Side-chain changes in a nanobody against a DUF192 protein

The target is a DUF192 domain-containing protein from Alcaligenaceae: MGGHPVQAEYAATPEALREGLMHRTALAADAGMLFELGEPDIHCFWMKNTLIPLSIAFIGRDGRIVDIQDMQPRSLEPHCPTAPATQALEMNQGWFARAGVRAGDRVTR

The binder starts as this nanobody: QLQLVESGGGLVQAGGSMRLSCAASRNIDEYMVGWHRQAPGKQRELVAKIFVEKTIYADSVKGRFTISRDNTKNTVYLQMNSLKVEDTAVYYCAASAPSVGTTYWGQGTQVTVSS

Computed backbone of the complex, before any changes:
Amino acid sequence: MGGHPVQAEYAATPEALREGLMHRTALAADAGMLFELGEPDIHCFWMKNTLIPLSIAFIGRDGRIVDIQDMQPRSLEPHCPTAPATQALEMNQGWFARAGVRAGDRVTR
Amino acid sequence: QLQLVESGGGLVQAGGSMRLSCAASRNIDEYMVGWHRQAPGKQRELVAKIFVEKTIYADSVKGRFTISRDNTKNTVYLQMNSLKVEDTAVYYCAASAPSVGTTYWGQGTQVTVSS
Repeated sequence: MGGHPVQAEYAATPEALREGLMHRTALAADAGMLFELGEPDIHCFWMKNTLIPLSIAFIGRDGRIVDIQDMQPRSLEPHCPTAPATQALEMNQGWFARAGVRAGDRVTR
Repeated sequence: QLQLVESGGGLVQAGGSMRLSCAASRNIDEYMVGWHRQAPGKQRELVAKIFVEKTIYADSVKGRFTISRDNTKNTVYLQMNSLKVEDTAVYYCAASAPSVGTTYWGQGTQVTVSS
């Protein structure tokens, strides 16, 4: 992720995608979760049952970040990408800013 | 499993209006629900989507189309005004849960706008 290593859990099964980082009380500084969303679409997220503050980076088909949004714990506020995405990466809130990662940056695995 | 059934399509003159309905087989309060369309020879494209109170529209329909939902009927509507010939397509209802990539699709309803 922009030259910064990330220790991401990978969610690709329906069960893992639905659970996400729900009920976690802490996340290690460089740990996160990469969501495999499949077809390019406006895939919205919320923080229902999610207890820690997170930031989400939506990733387009070209592997570049579409936008990054901060999300508040337990909020039902919808967070939707500004353009179609195929993946999303959740990290501790503020991680992208501290790493200098911005929209347009390429994500490599 | 979630089943979606579209209705309300048909033939309409340019400048006219039409309302599409998407009836769901069960509660869809916590689903993202939207409309996509596919014209002959083109890729399917997003038209409008609603999640909770947030609505999203394709630029080509903004100001002309309105998406809404009636959760008591498990139904989502697409009000299409000021229709143009280029709006001619098969319109599909689609639903997915937040964060989940799996999308449930309806069978589609044809909308034909004549000049």

The site on the target spans a helix bearing Pro14, Leu17 and Arg18, a strand bearing Phe35 and Glu36, and loops that include Asp41 through Trp46, Lys48, Pro78 and Cys80. Numbering runs sequentially along each chain, without an antibody scheme. All structures and outcomes here come from computation, not measurement. Each mutant is made from and compared with the running best, initially the starting nanobody.

What happens when Pro98 in the binder's CDR3 changes to Ile? The change is predicted to destabilize the complex. Pro98 rests against target Trp46, and the mutant cannot be placed reliably. Proline's rigid ring may help shape the loop.

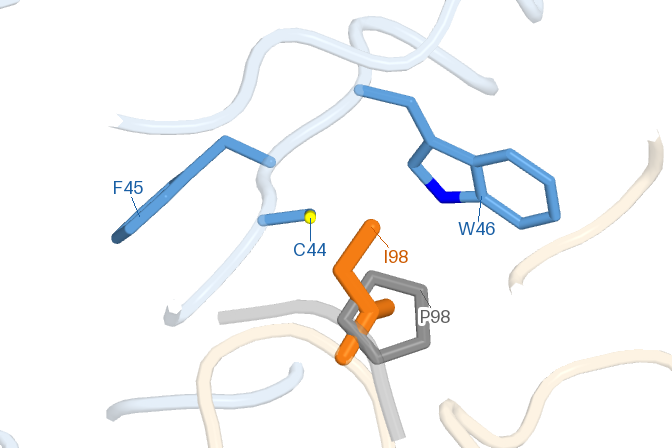
Pro98 to Ile, with the old side chain gray, the new one orange, and target Cys44, Phe45 and Trp46 blue. Each close-up shows one of several predicted models, with close polar atoms joined by dashes; a bond that most other predictions lack is treated as absent in the text.

How does Glu30 to Arg, in CDR1, fare? It too is predicted to destabilize the complex. Glu30 lies against target Trp46 and forms a salt bridge with target Lys48. The mutant's pose is uncertain, but arginine plausibly turns that attraction into repulsion.

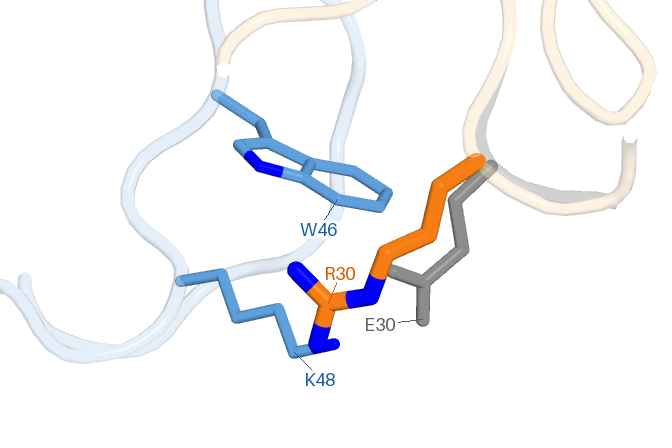
Glu30 to Arg, laid onto the earlier pose, with target Trp46 and Lys48.

What does Thr103 to Tyr, in CDR3, do? It is predicted to stabilize the complex, and this mutant becomes the running best. Threonine has no consistent partner, whereas tyrosine hydrogen-bonds to target Asp41 and presses against it and target His43. The longer reach seems to outweigh a lost contact between binder Lys54 and target Cys80.

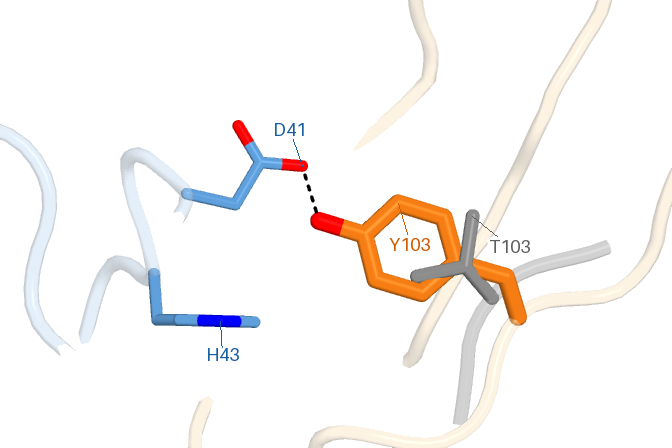
Thr103 to Tyr, with target Asp41 and His43.

What follows from Ser99 to Phe with Val100 to Ser, both in CDR3? The pair is predicted to destabilize the complex greatly. Ser99 hydrogen-bonds to the target backbone at Leu17 and Cys44 and fits against target Phe35 and Phe45, while Val100 covers target Leu17 and Arg18. No dependable pose emerges. Crowding at 99 or lost nonpolar contact at 100 could be responsible.

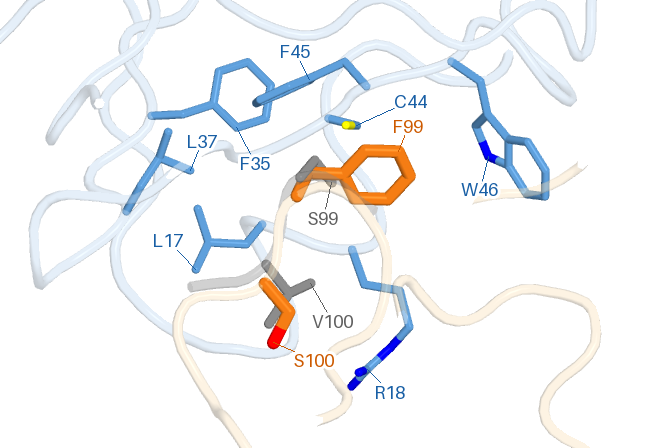
Ser99 to Phe and Val100 to Ser, with target Leu17, Arg18, Phe35, Cys44 and Phe45.

What about Glu30 to Asp? This change is predicted to destabilize the complex. Aspartate still meets target Trp46 and forms the salt bridge with target Lys48, but no longer packs against that lysine. Glutamate's extra methylene apparently matters even when charge is preserved.

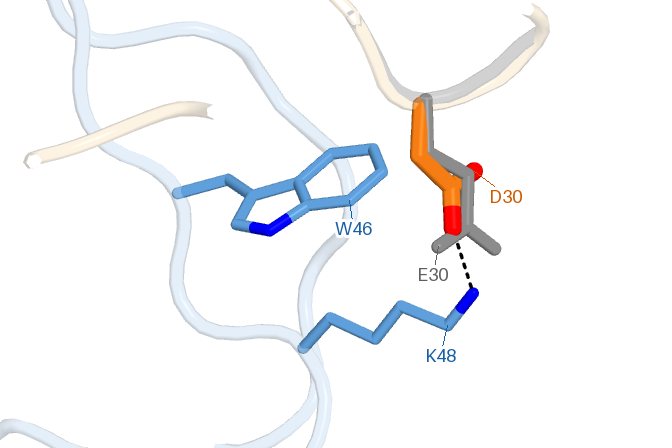
Glu30 to Asp, with target Trp46 and Lys48.

How do Glu30 to Ile and Val100 to Leu fare together? They are predicted to destabilize the complex severely, leaving its arrangement uncertain. Isoleucine cannot form the salt bridge to target Lys48, and leucine may fit target Leu17 and Arg18 less well than valine. Their shares cannot be separated.

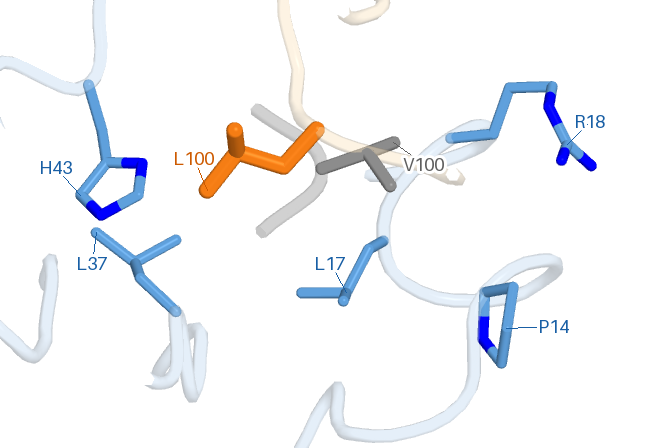
Val100 to Leu, with target Pro14, Leu17 and Arg18.

What comes of Ala97 to Glu with Gly101 to Asn, in CDR3? Together they are predicted to stabilize the complex, and both join Tyr103 in the running best. The old residues only graze the target. Glu97 now lies along target Arg18 in a salt bridge, while Asn101 meets target Leu17 and Leu37 and hydrogen-bonds to the backbone of target Glu36. Binder Val100 also gains target Pro14, though binder Met32 loses target His43. Either change, or both, may help by reaching little-used surface.

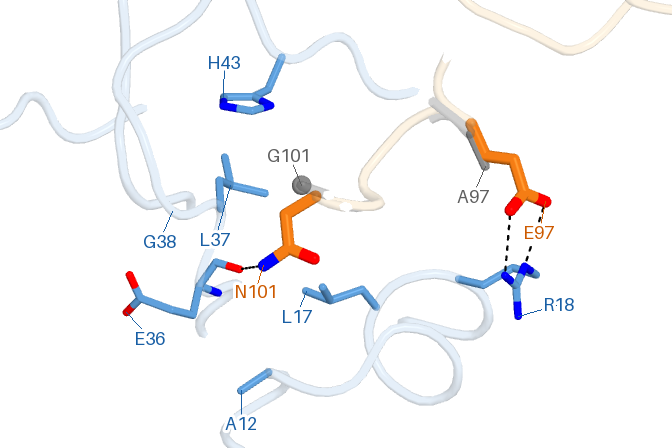
Ala97 to Glu and Gly101 to Asn, with target Leu17, Arg18, Glu36 and Leu37.

What if Glu97 then changes to Trp? That is predicted to destabilize the complex. Tryptophan still leans on target Arg18 but forms no salt bridge, suggesting that opposite charge serves better here than a broad ring.

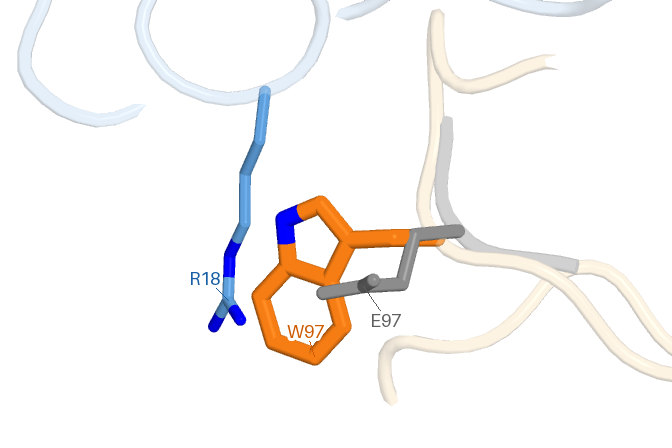
Glu97 to Trp, with target Arg18.

What is the effect of Met32 to Val, in CDR1? Valine is predicted to stabilize the complex and is carried into the running best. Both side chains touch target Cys44, so the contacts do not explain the gain.

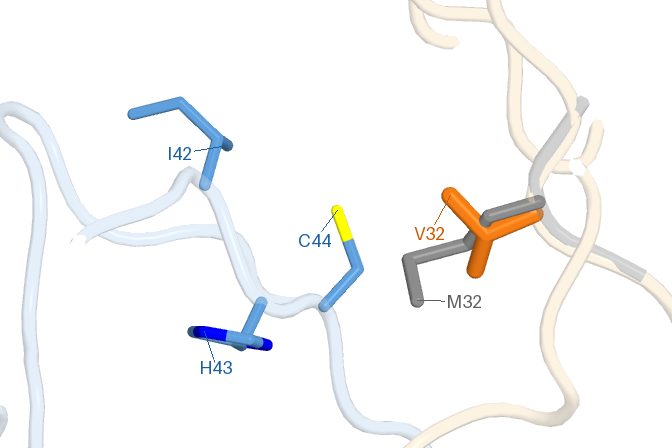
Met32 to Val, with target Ile42, His43 and Cys44.

How does Phe51 to Tyr, in CDR2, combine with Tyr103 to Phe? The combination is predicted to destabilize the complex greatly. Phe51 nestles among target Cys44, Trp46 and Pro78, and Tyr103 hydrogen-bonds to target Asp41. One ring gains a hydroxyl and the other loses one. With no trustworthy pose, this mutant alone cannot show which matters.

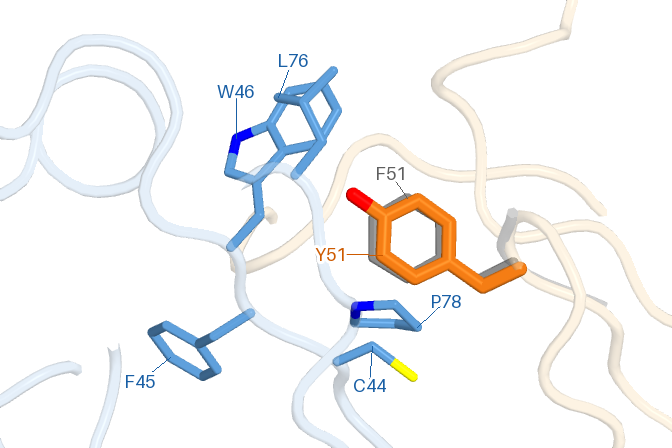
Phe51 to Tyr, with target Cys44, Trp46 and Pro78.

And Phe51 to Tyr by itself? It is also predicted to destabilize the complex greatly, again without a reliable pose. The added hydroxyl is therefore enough, perhaps because the largely nonpolar pocket offers it neither room nor a partner. The separate effect of Phe103 remains unknown.

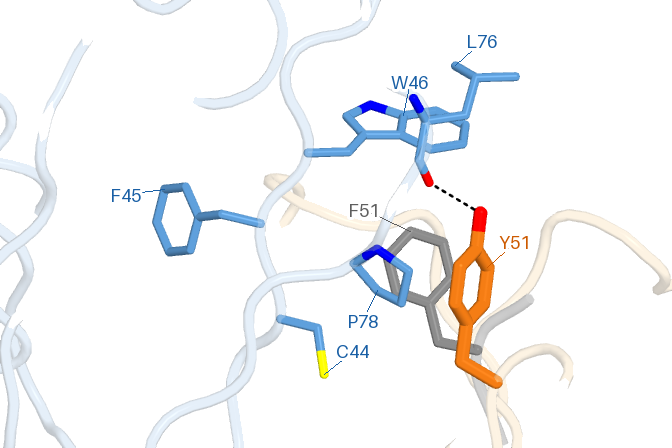
Phe51 to Tyr, with target Cys44, Phe45, Trp46, Leu76 and Pro78.

What results from Glu97 to Arg with Ser99 to Thr? These changes are predicted to destabilize the complex sharply, and the binder's placement is unresolved. Arg97 would face target Arg18 with like charge, while threonine's extra methyl could crowd the space beside target Phe35 and Phe45. Neither explanation is tested alone.

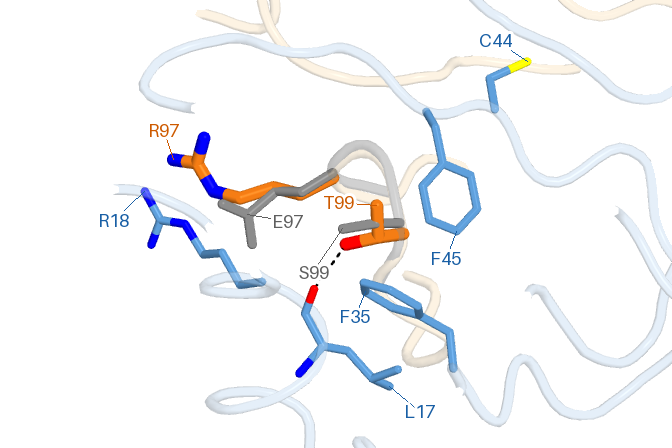
Glu97 to Arg and Ser99 to Thr, with target Arg18, Phe35 and Phe45.

Where does Glu30 to Tyr with Tyr103 to His lead? The pair is predicted to destabilize the complex. Tyr30 keeps contact with target Trp46 and Lys48 but lacks the salt bridge. His103 only brushes target Asp41, giving up the hydrogen bond and the contact with target His43, and binder Pro98 loses target Phe45. Any of these losses could contribute.

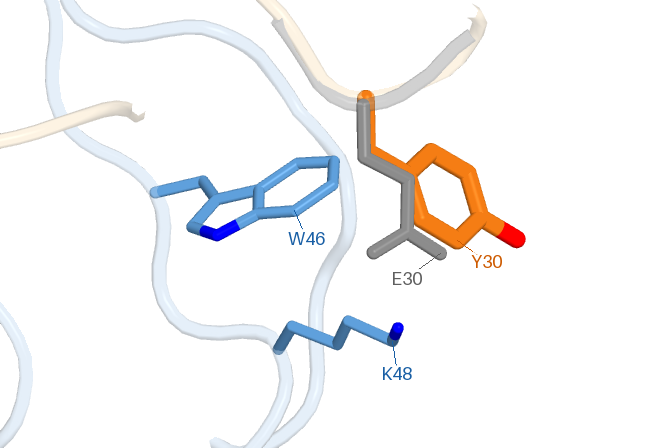
Glu30 to Tyr, with target Trp46 and Lys48.

What of Glu30 to Arg with Tyr103 to Glu? They are predicted to destabilize the complex severely. Arg30 retains only target Trp46, and Glu103 leaves target Asp41 and His43 to skim target Pro14 and Arg18. Binder Val100 loses target Pro14, and binder Asn101 loses target Leu17 and Glu36. Like charges at both sites may displace the loops.

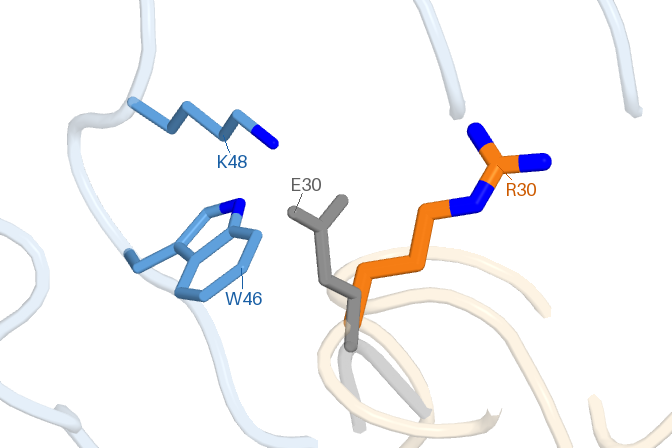
Glu30 to Arg, with target Trp46 and Lys48.

How does Ile56 to Glu, in CDR2, compare? It is predicted to destabilize the complex greatly. Isoleucine sits against target Ile42 and Cys80, and the mutant has no convincing pose. Burying a charge against these nonpolar side chains is probably costly.

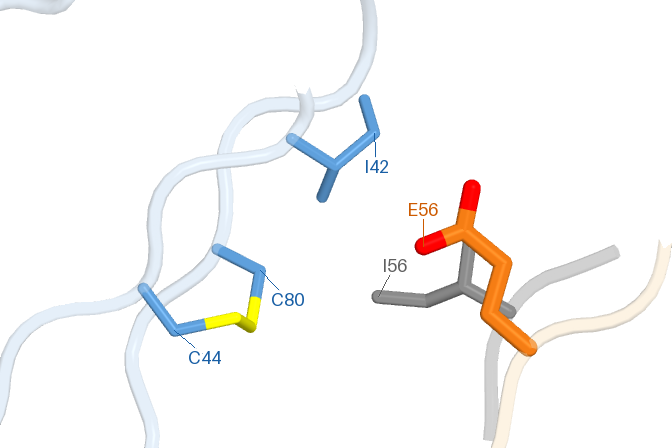
Ile56 to Glu, with target Ile42, Cys44 and Cys80.

What does Lys49 to Glu, also in CDR2, do? The reversal is predicted to destabilize the complex severely. Lysine forms a salt bridge with target Asp41 and hydrogen-bonds to the backbone of target Ile42. The new arrangement is uncertain, but glutamate cannot donate that bond and would likely repel the aspartate.

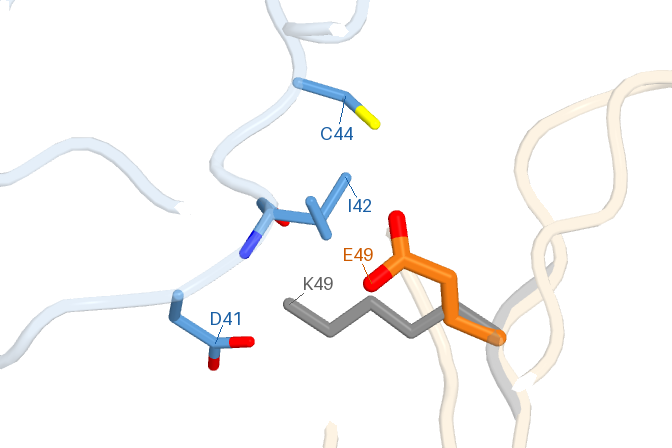
Lys49 to Glu, laid onto the earlier pose, with target Asp41, Ile42 and Cys44.

The best design overall carries Met32 to Val, Ala97 to Glu, Gly101 to Asn and Thr103 to Tyr, which together are predicted to stabilize the complex greatly relative to the start: QLQLVESGGGLVQAGGSMRLSCAASRNIDEYVVGWHRQAPGKQRELVAKIFVEKTIYADSVKGRFTISRDNTKNTVYLQMNSLKVEDTAVYYCAASEPSVNTYYWGQGTQVTVSS

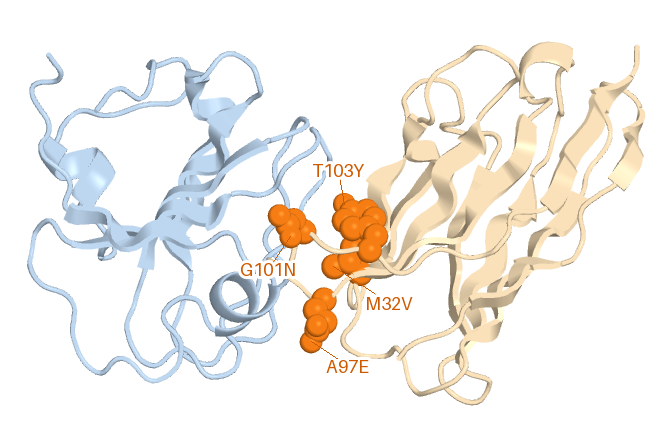
The final complex, with the target pale blue, the binder pale orange and the changed side chains as orange spheres.

The predictions favor a binder that complements the target's charges, with Glu30 for target Lys48, Lys49 for target Asp41 and Glu97 for target Arg18. They favor nonpolar side chains against the target's loops, namely the binder's Phe51, Ile56 and Val32. In CDR3 they favor a rigid Pro98 and a hydrogen-bonding aromatic Tyr103, and, on the evidence of paired changes only, a small Ser99, a compact nonpolar Val100 and a polar Asn101. They disfavor reversing the paired charges, shortening the acid at binder position 30, replacing the acid at 97 with a bulky ring, adding a hydroxyl at 51 and placing an acid at 56.